The starting design is a 63-residue minibinder of three helices, set against a cysteine methyltransferase from Pseudomonadota, or possibly one domain of it. Every structure and outcome here is a computed prediction, untested by experiment.

Target sequence: MSAKSPEDRILAAIRAIPHGQVAGYGEVAHRAGLPGRARLAARILSQNDDPALPWHRVLRSDGRIAFPQGSKAFREQSQRLRAEGVKVENGRVKRPRKADDLDAALWGPGAR

Starting binder sequence: SMSEEERELLEMADRIFKAMEEGNEDAIHKGFLAFAEFQEAGDYVSERVKEKAKIIKKYLKNN

The two are predicted to dock like this:
Amino acid sequence: MSAKSPEDRILAAIRAIPHGQVAGYGEVAHRAGLPGRARLAARILSQNDDPALPWHRVLRSDGRIAFPQGSKAFREQSQRLRAEGVKVENGRVKRPRKADDLDAALWGPGAR
Amino acid sequence: SMSEEERELLEMADRIFKAMEEGNEDAIHKGFLAFAEFQEAGDYVSERVKEKAKIIKKYLKNN
């Protein structure tokens, strides 16, 4: 049995992003146990040939879609995210702050 | 005397060009995601990398 490589850990972190959620490359790397390795996460994603990899859920750190505005890829990523209930405005995803959302789910009566 | 970062950027561009030749849209998109993430450090970027980036962005805008 081989130890999990950085590649395997990054891909697993990407696949673990739930439907309707997004993550930045830095967050993917952090969850994979590789903090500060956002560029490595991006490189590993780019080398993966699985068409089912949920790459559309991975964003730049500022929450923007990386593709040029007006491109087919930009529209496709936006459409896939919107179909999952994610708000996309001007190429920017409005992420629920995960701590606030968890707190509301665990503590509150459903405040926004 | 090519830096490791420049070598990686050229390799990413090469993968994107191969994907363009093959019509593999998934590989083109994934490759560009990596290329764009690395490009944020691109003040040092060689003329060769700049030229490849220009071609890729033009392709994406037209496709």

The binder's second helix makes most of the contacts. Its His29, Lys30, Phe32 and Leu33 cover a patch that includes target Leu45, Trp55 and Phe67. Further along, binder Ala34, Glu37 and Phe38 lie against target Tyr25, Arg39, Ala42 and Arg43, and binder Glu40 forms a salt bridge with target Arg60. From the other helices, binder Glu5 pairs with target Arg39, while binder Leu60 and Lys61 rest on target Pro68.

Each candidate is made by editing the best binder so far, which we call the template.

## Candidate 1: position 37

Does changing glutamate 37 to arginine favour binding or disfavour it?

Result: It is predicted to disfavour binding, so the template stays. Binder Glu37 lies against target Tyr25 and Ala42, whereas the arginine version cannot be placed reliably. A positive charge may be unwelcome near target Arg39 and Arg60, but we have no dependable contacts to confirm that.

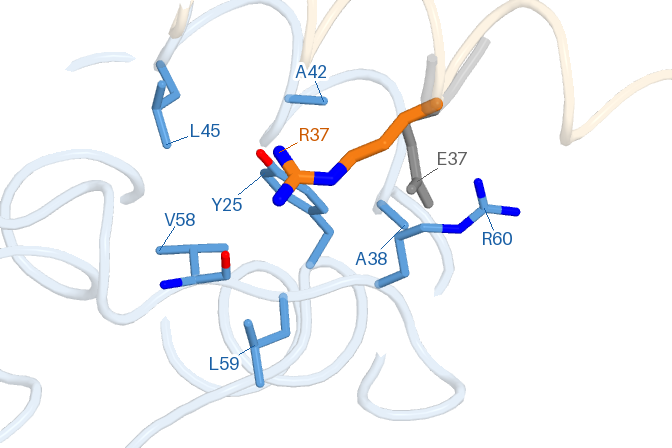
Glutamate 37 to arginine, overlaid on the template's pose near target Tyr25, Ala42 and Arg60, with the old side chain gray, the new one orange and target residues blue. Each close-up shows one of several predicted models, with close polar atoms joined by dashes; the text goes by what most predictions agree on, which may be fewer bonds.

## Candidate 2: position 37

Would you expect changing glutamate 37 to phenylalanine to help this binder engage the target?

Result: Yes, it is predicted to help greatly, and this becomes the template. Binder Phe37 keeps the contacts with target Tyr25 and Ala42 and adds target Ala38 and Arg39. Binder Lys30 also gains a hydrogen bond to target Asn48. A nonpolar ring probably suits this surface better than a carboxylate, which is costly to take out of water.

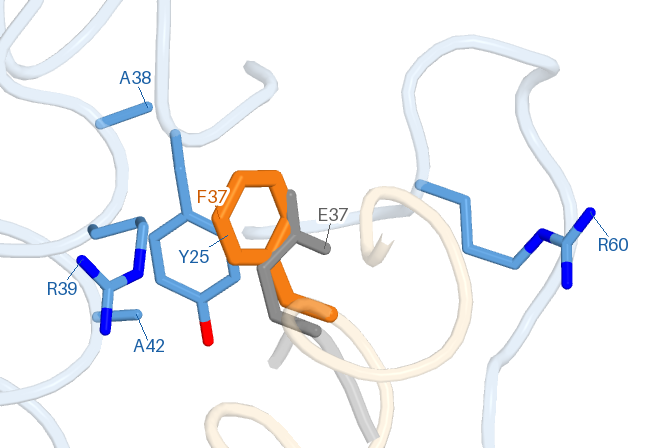
Glutamate 37 to phenylalanine, with target Tyr25, Ala38, Arg39 and Ala42.

## Candidate 3: position 29

Relative to the template, would changing histidine 29 to leucine raise or lower binding?

Result: Neither; predicted binding is about the same, and the edit is not kept. Both side chains touch target Trp55, Phe67 and Ala73, which suggests that histidine's polar atoms add little here.

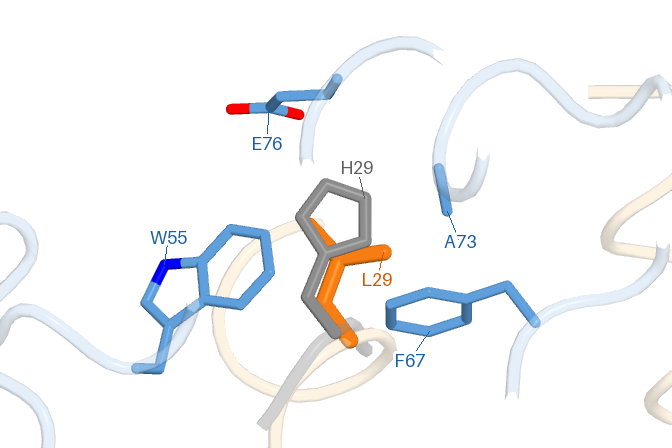
Histidine 29 to leucine, beside target Trp55, Phe67 and Ala73.

## Candidate 4: position 34

How would you classify the effect of alanine 34 to glycine on affinity: enhancing, neutral or detrimental?

Result: Strongly enhancing, by prediction, and Gly34 joins the template. Binder Ala34 presses on target Ala42, while glycine only grazes target Ala42 and Ser46. Meanwhile binder Phe37 leaves target Ala38 and Arg39 for target Leu45, Val58 and Leu59. Glycine usually costs a helix some stability, but losing the methyl group may let this helix settle so that the ring reaches more hydrophobic partners.

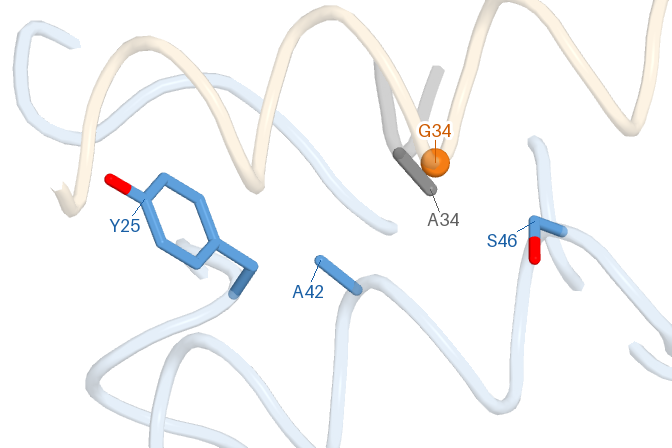
Alanine 34 to glycine, facing target Tyr25, Ala42 and Ser46.

## Candidate 5: positions 32, 36 and 41

Do phenylalanine 32 to isoleucine, alanine 36 to arginine and alanine 41 to serine together raise, lower or preserve binding?

Result: They lower predicted binding sharply and are dropped. Binder Arg36 gains a hydrogen bond to the backbone of target Ala66, which alanine only brushes. However, binder Ile32 loses target Pro68, and binder Ser41 loses both packing and a backbone hydrogen bond with target Tyr25. The losses seem to outweigh the gain, though we cannot blame any one edit.

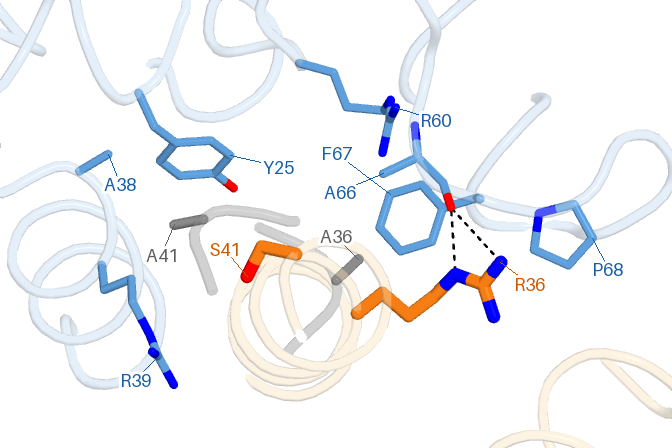
Alanine 41 to serine and alanine 36 to arginine, with target Tyr25, Arg39 and Ala66.

## Candidate 6: position 37

Does changing phenylalanine 37 to glycine favour binding or disfavour it?

Result: It disfavours modelled binding, and Phe37 stays. The ring touches target Tyr25, Leu45, Val58, Leu59, Arg60 and Ala66, whereas glycine scarcely reaches target Tyr25 and Ala42. Removing the side chain presumably leaves this pocket unfilled.

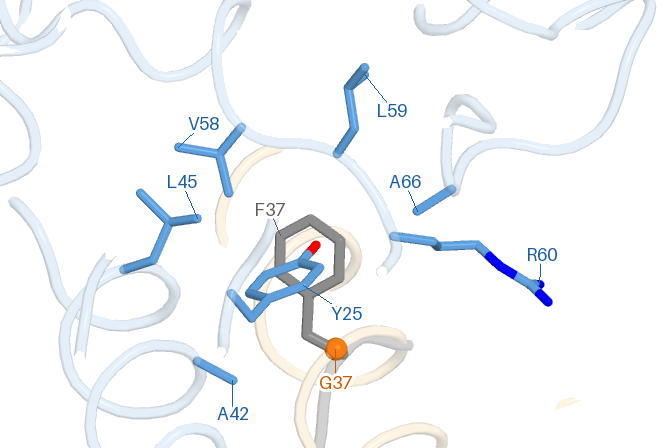
Phenylalanine 37 to glycine, among target Tyr25, Leu45, Val58 and Leu59.

## Candidate 7: position 33

Would you expect changing leucine 33 to methionine to help the binder engage?

Result: No, it is expected to hinder engagement, so Leu33 remains. Methionine keeps leucine's contacts with target Leu45, Trp55 and Phe67 and adds target Val58. But binder Phe37 moves off target Leu45, Val58 and Leu59, back to target Ala38 and Arg39. The longer side chain may be competing with the ring for space.

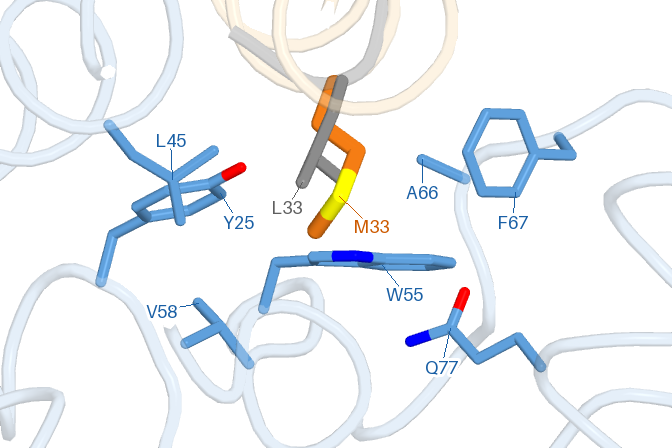
Leucine 33 to methionine, with target Leu45, Trp55, Val58 and Phe67.

## Candidate 8: position 38

Compared with the template, would changing phenylalanine 38 to glutamate raise or lower binding?

Result: Lower it considerably, the prediction says, and the template stands. Binder Phe38 lies on target Arg39 and Ala42, while glutamate finds no lasting partner, despite that arginine's opposite charge. Binder Phe37 also slips from target Leu45, Val58 and Leu59. Position 38 appears to benefit more from a ring lying against arginine than from a complementary charge.

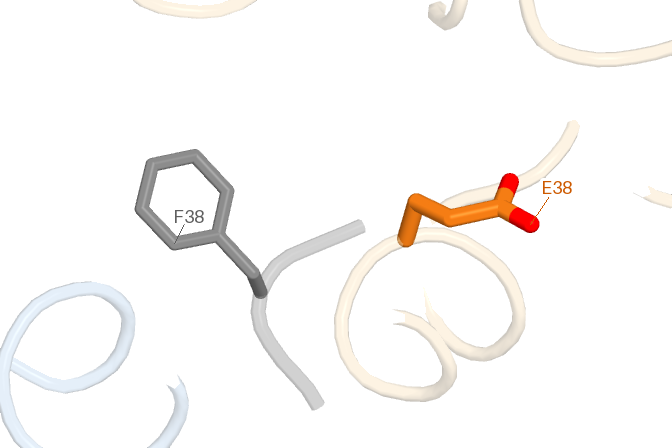
Phenylalanine 38 to glutamate, with the old binder overlaid on the new pose and no target residue near enough to draw.

## Candidate 9: positions 32, 37 and 38

Are phenylalanine 32 to leucine, phenylalanine 37 to valine and phenylalanine 38 to aspartate jointly enhancing, neutral or detrimental?

Result: Highly detrimental to predicted affinity, and none is kept. In the template, these rings cover target residues including Phe67, Tyr25 and Arg39, respectively. The candidate has no reliable placement, so lost packing is a plausible explanation that we cannot check against new contacts.

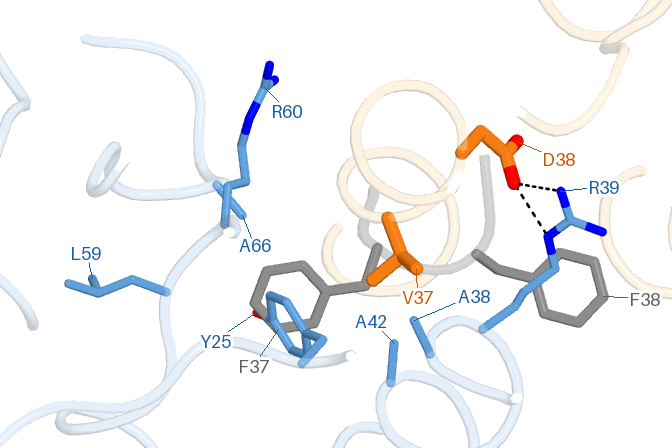
Phenylalanine 37 to valine and phenylalanine 38 to aspartate, with target Tyr25, Arg39 and Ala42.

## Candidate 10: positions 5, 38 and 42

Do glutamate 5 to proline, phenylalanine 38 to tyrosine and glycine 42 to threonine raise, lower or preserve binding?

Result: They raise predicted binding, and all three enter the template. Binder Pro5 gives up the salt bridge to target Arg39, but binder Thr42 now rests against that arginine, which glycine hardly reaches. Binder Tyr38 keeps the ring's contacts with target Arg39 and Ala42. Added packing may compensate for the lost charge pair, although the credit belongs to the set.

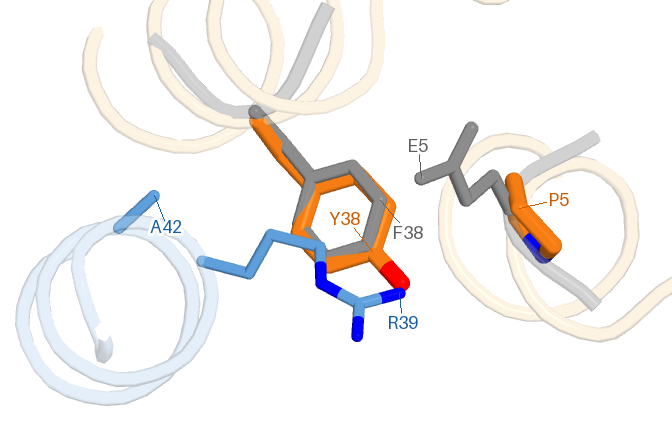
Phenylalanine 38 to tyrosine and glutamate 5 to proline, with target Arg39 and Ala42.

## Candidate 11: positions 8, 41 and 42

Do glutamate 8 to tryptophan, alanine 41 to phenylalanine and threonine 42 to glutamate favour binding or disfavour it?

Result: They strongly disfavour computed binding and are set aside. Binder Trp8 trades a salt bridge with target Arg43 for packing against target Arg39, Ala42 and Arg43. Binder positions 41 and 42 lose their hold on target Tyr25 and Arg39, respectively. The extra bulk apparently fails to make up for these losses, though each edit's share is unknown.

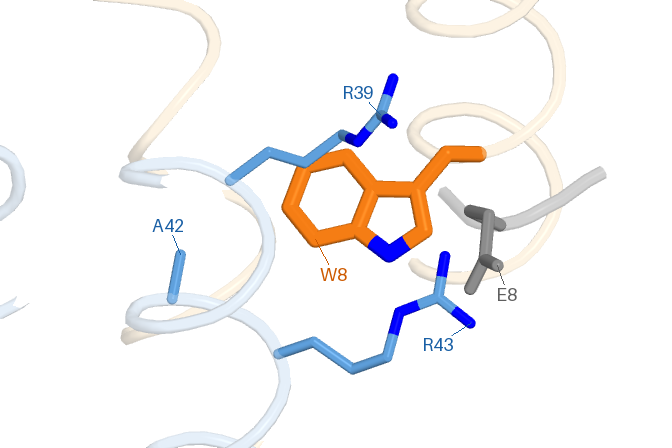
Glutamate 8 to tryptophan, beside target Arg39, Ala42 and Arg43.

## Candidate 12: position 37

Would you expect changing phenylalanine 37 to leucine to help engagement?

Result: No, predicted engagement seems unaffected, and the template keeps Phe37. Leucine still meets target Tyr25, Arg60 and Ala66, but misses target Ala42, Leu45, Val58 and Leu59. Those losses would not lead us to expect a tie. Perhaps a sizeable hydrophobic side chain is enough here, without the ring's full reach.

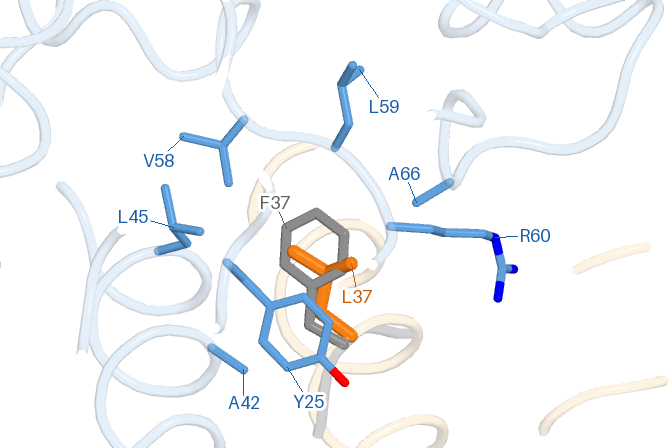
Phenylalanine 37 to leucine, among target Tyr25, Leu45, Arg60 and Ala66.

## Candidate 13: positions 4, 40 and 60

Relative to the template, would glutamate 4 to asparagine, glutamate 40 to glycine and leucine 60 to alanine raise or lower binding?

Result: They are expected to lower it greatly, so the template holds. Binder Glu4 has no stable partner, but binder Glu40 hydrogen bonds to target Tyr25 and Ser61 and pairs with target Arg60, while binder Leu60 covers target Pro68. The candidate cannot be positioned with confidence, so we can only suspect the two shortened side chains.

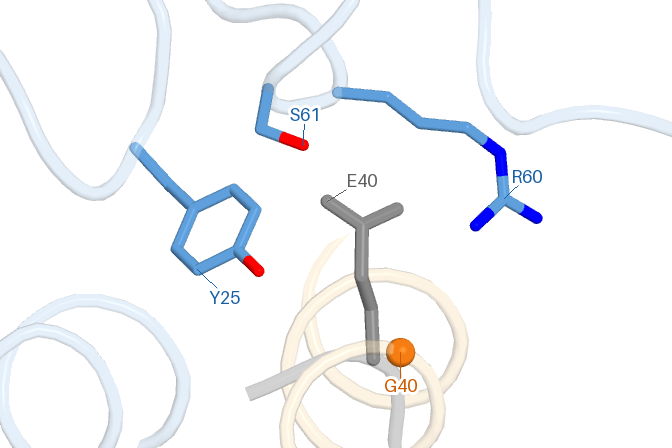
Glutamate 40 to glycine, overlaid on the template's pose beside target Tyr25, Arg60 and Ser61.

## Candidate 14: positions 31, 33 and 40

How would you classify glycine 31 to glutamine, leucine 33 to isoleucine and glutamate 40 to serine: enhancing, neutral or detrimental?

Result: Very detrimental to modelled affinity, and they are dropped. Binder position 31 still only skims target Ser46, and binder Ile33 keeps leucine's partners. Binder Ser40 touches target Tyr25 but loses glutamate's hydrogen bonds and its salt bridge to target Arg60. That lost network is a likely cause, though it is not tested alone.

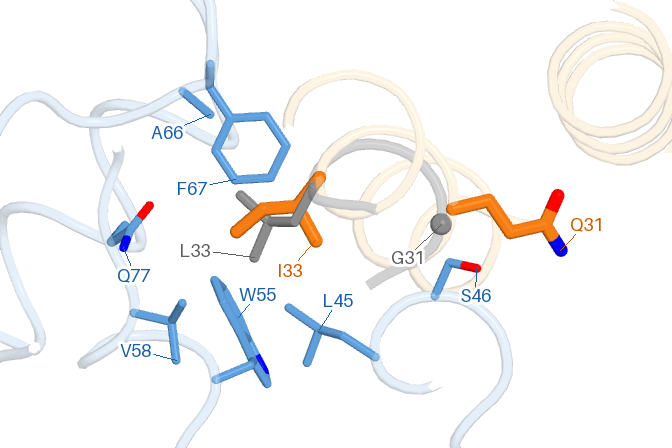
Leucine 33 to isoleucine and glycine 31 to glutamine, with target Leu45, Ser46, Trp55 and Phe67.

## Candidate 15: position 15

Does changing arginine 15 to valine raise, lower or preserve binding?

Result: It roughly preserves predicted binding, and the template is unchanged. Valine loses arginine's contact with target Gln47, while binder Glu11 gains a salt bridge to target Arg43. Either the lost contact matters little or adjustments elsewhere offset it.

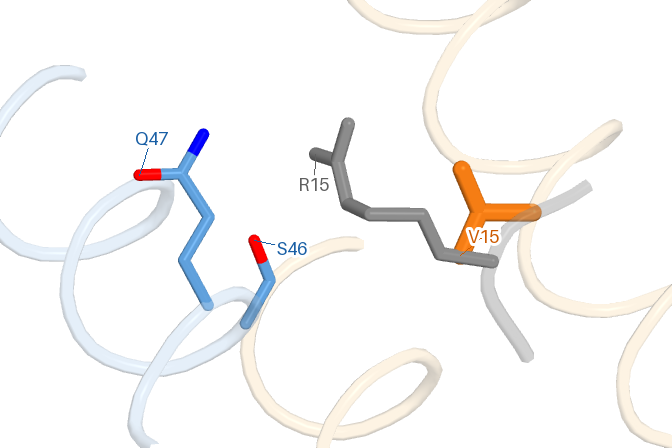
Arginine 15 to valine, near target Ser46 and Gln47.

## Candidate 16: positions 25, 32 and 37

Do glutamate 25 to glycine, phenylalanine 32 to valine and phenylalanine 37 to glutamine favour binding or disfavour it?

Result: They are predicted to disfavour it heavily and are not kept. Binder Gly25 removes a negative charge near target Glu76, but binder Val32 loses target Pro68. Binder Gln37 keeps target Tyr25 and hydrogen bonds to the backbone of target Leu59, giving up the ring's other packing. The combined loss of nonpolar surface probably outweighs any electrostatic gain.

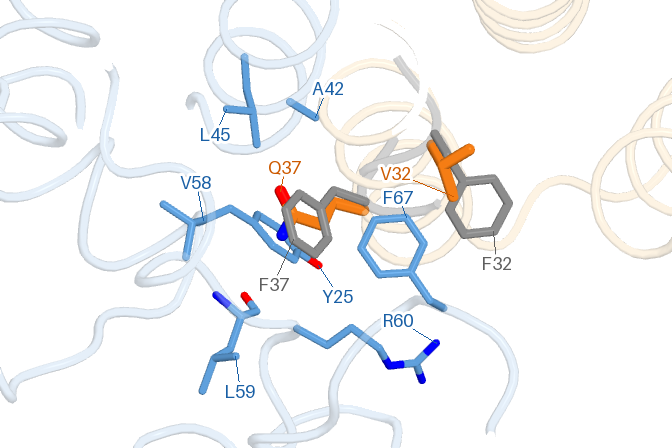
Phenylalanine 37 to glutamine and phenylalanine 32 to valine, with target Tyr25, Leu59 and Phe67.

## Candidate 17: position 34

Would you expect changing glycine 34 to leucine to help the binder engage?

Result: No, it is predicted to hinder engagement, and Gly34 stays. Leucine bears on target Ala42 and Arg43, where glycine makes only glancing contact with target Ala42 and Ser46. Since alanine also fares worse than glycine, a side chain here may obstruct the helix's close approach.

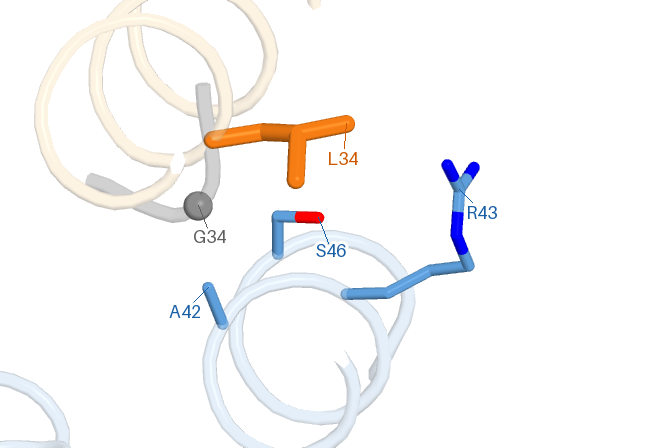
Glycine 34 to leucine, facing target Ala42, Arg43 and Ser46.

## Candidate 18: positions 31, 60 and 63

Against the template, would glycine 31 to serine, leucine 60 to serine and asparagine 63 to glutamine raise or lower binding?

Result: Lower it markedly, by prediction, so none carries forward. Binder position 31 still just brushes target Ser46, and binder Gln63 makes firmer contact with target Lys72. Binder Ser60 hardly reaches target Pro68, which leucine covers. Losing that hydrophobic contact is a plausible cause, but the edits are not separated.

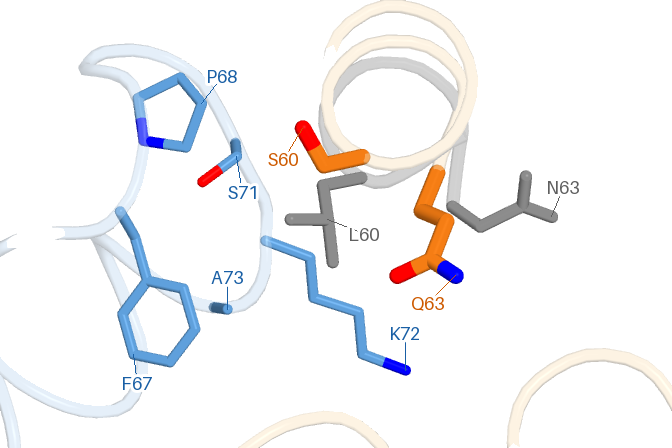
Leucine 60 to serine and asparagine 63 to glutamine, with target Pro68, Ser71 and Lys72.

## Candidate 19: positions 8, 33 and 38

Are glutamate 8 to aspartate, leucine 33 to isoleucine and tyrosine 38 to tryptophan together enhancing, neutral or detrimental?

Result: Strongly detrimental to predicted affinity, and the template stays. Binder Asp8 keeps the salt bridge to target Arg43, binder Ile33 loses target Leu45, and binder Trp38 exchanges target Ala42 for Arg43. Binder Glu40 also loses its salt bridge to target Arg60. Each edit conserves chemical character, so their combined change in shape may be what disturbs the fit.

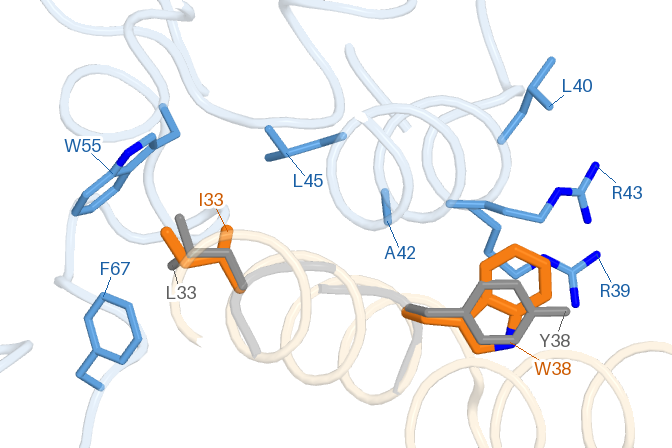
Leucine 33 to isoleucine and tyrosine 38 to tryptophan, with target Arg39, Arg43, Leu45 and Trp55.

## What the target wants

The best design is candidate 10, predicted to bind far better than the start. It carries glutamate 5 to proline, alanine 34 to glycine, glutamate 37 to phenylalanine, phenylalanine 38 to tyrosine and glycine 42 to threonine.

Final binder sequence: SMSEPERELLEMADRIFKAMEEGNEDAIHKGFLGFAFYQEATDYVSERVKEKAKIIKKYLKNN

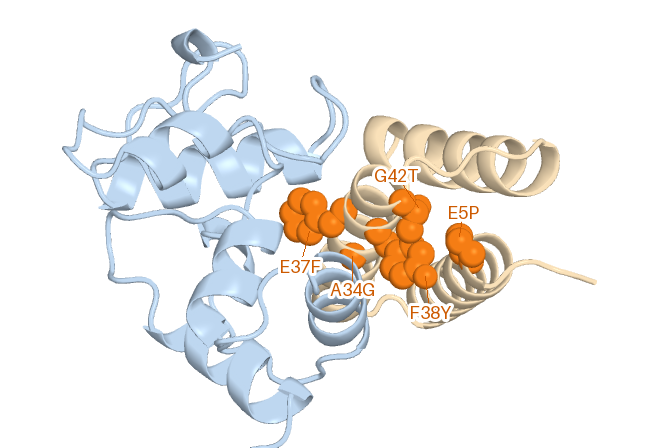
The whole final complex, with the target pale blue, the binder pale orange and side chains that differ from the start as orange spheres.

The binder's second helix carries the interface, and single edits give the clearest guidance. The predictions favour a sizeable hydrophobic side chain at binder position 37, phenylalanine or leucine, beside target Tyr25, and glycine at 34, opposite target Ala42. They prefer leucine to methionine at 33, against target Leu45, Trp55 and Phe67. At 38, the favoured designs lay phenylalanine or tyrosine against target Arg39. Binder positions 15 and 29 each tolerate the one substitution tried.

With less certainty, because the edits come in groups, the predictions favour keeping binder Glu40 for its polar bonds to target Tyr25, Arg60 and Ser61, binder Phe32 and Leu60 around target Pro68, and the small binder Ala41 against target Tyr25. They argue against a charge or glycine at binder position 37, an acid at 38 and added bulk at 34, even when that bulk makes new contacts.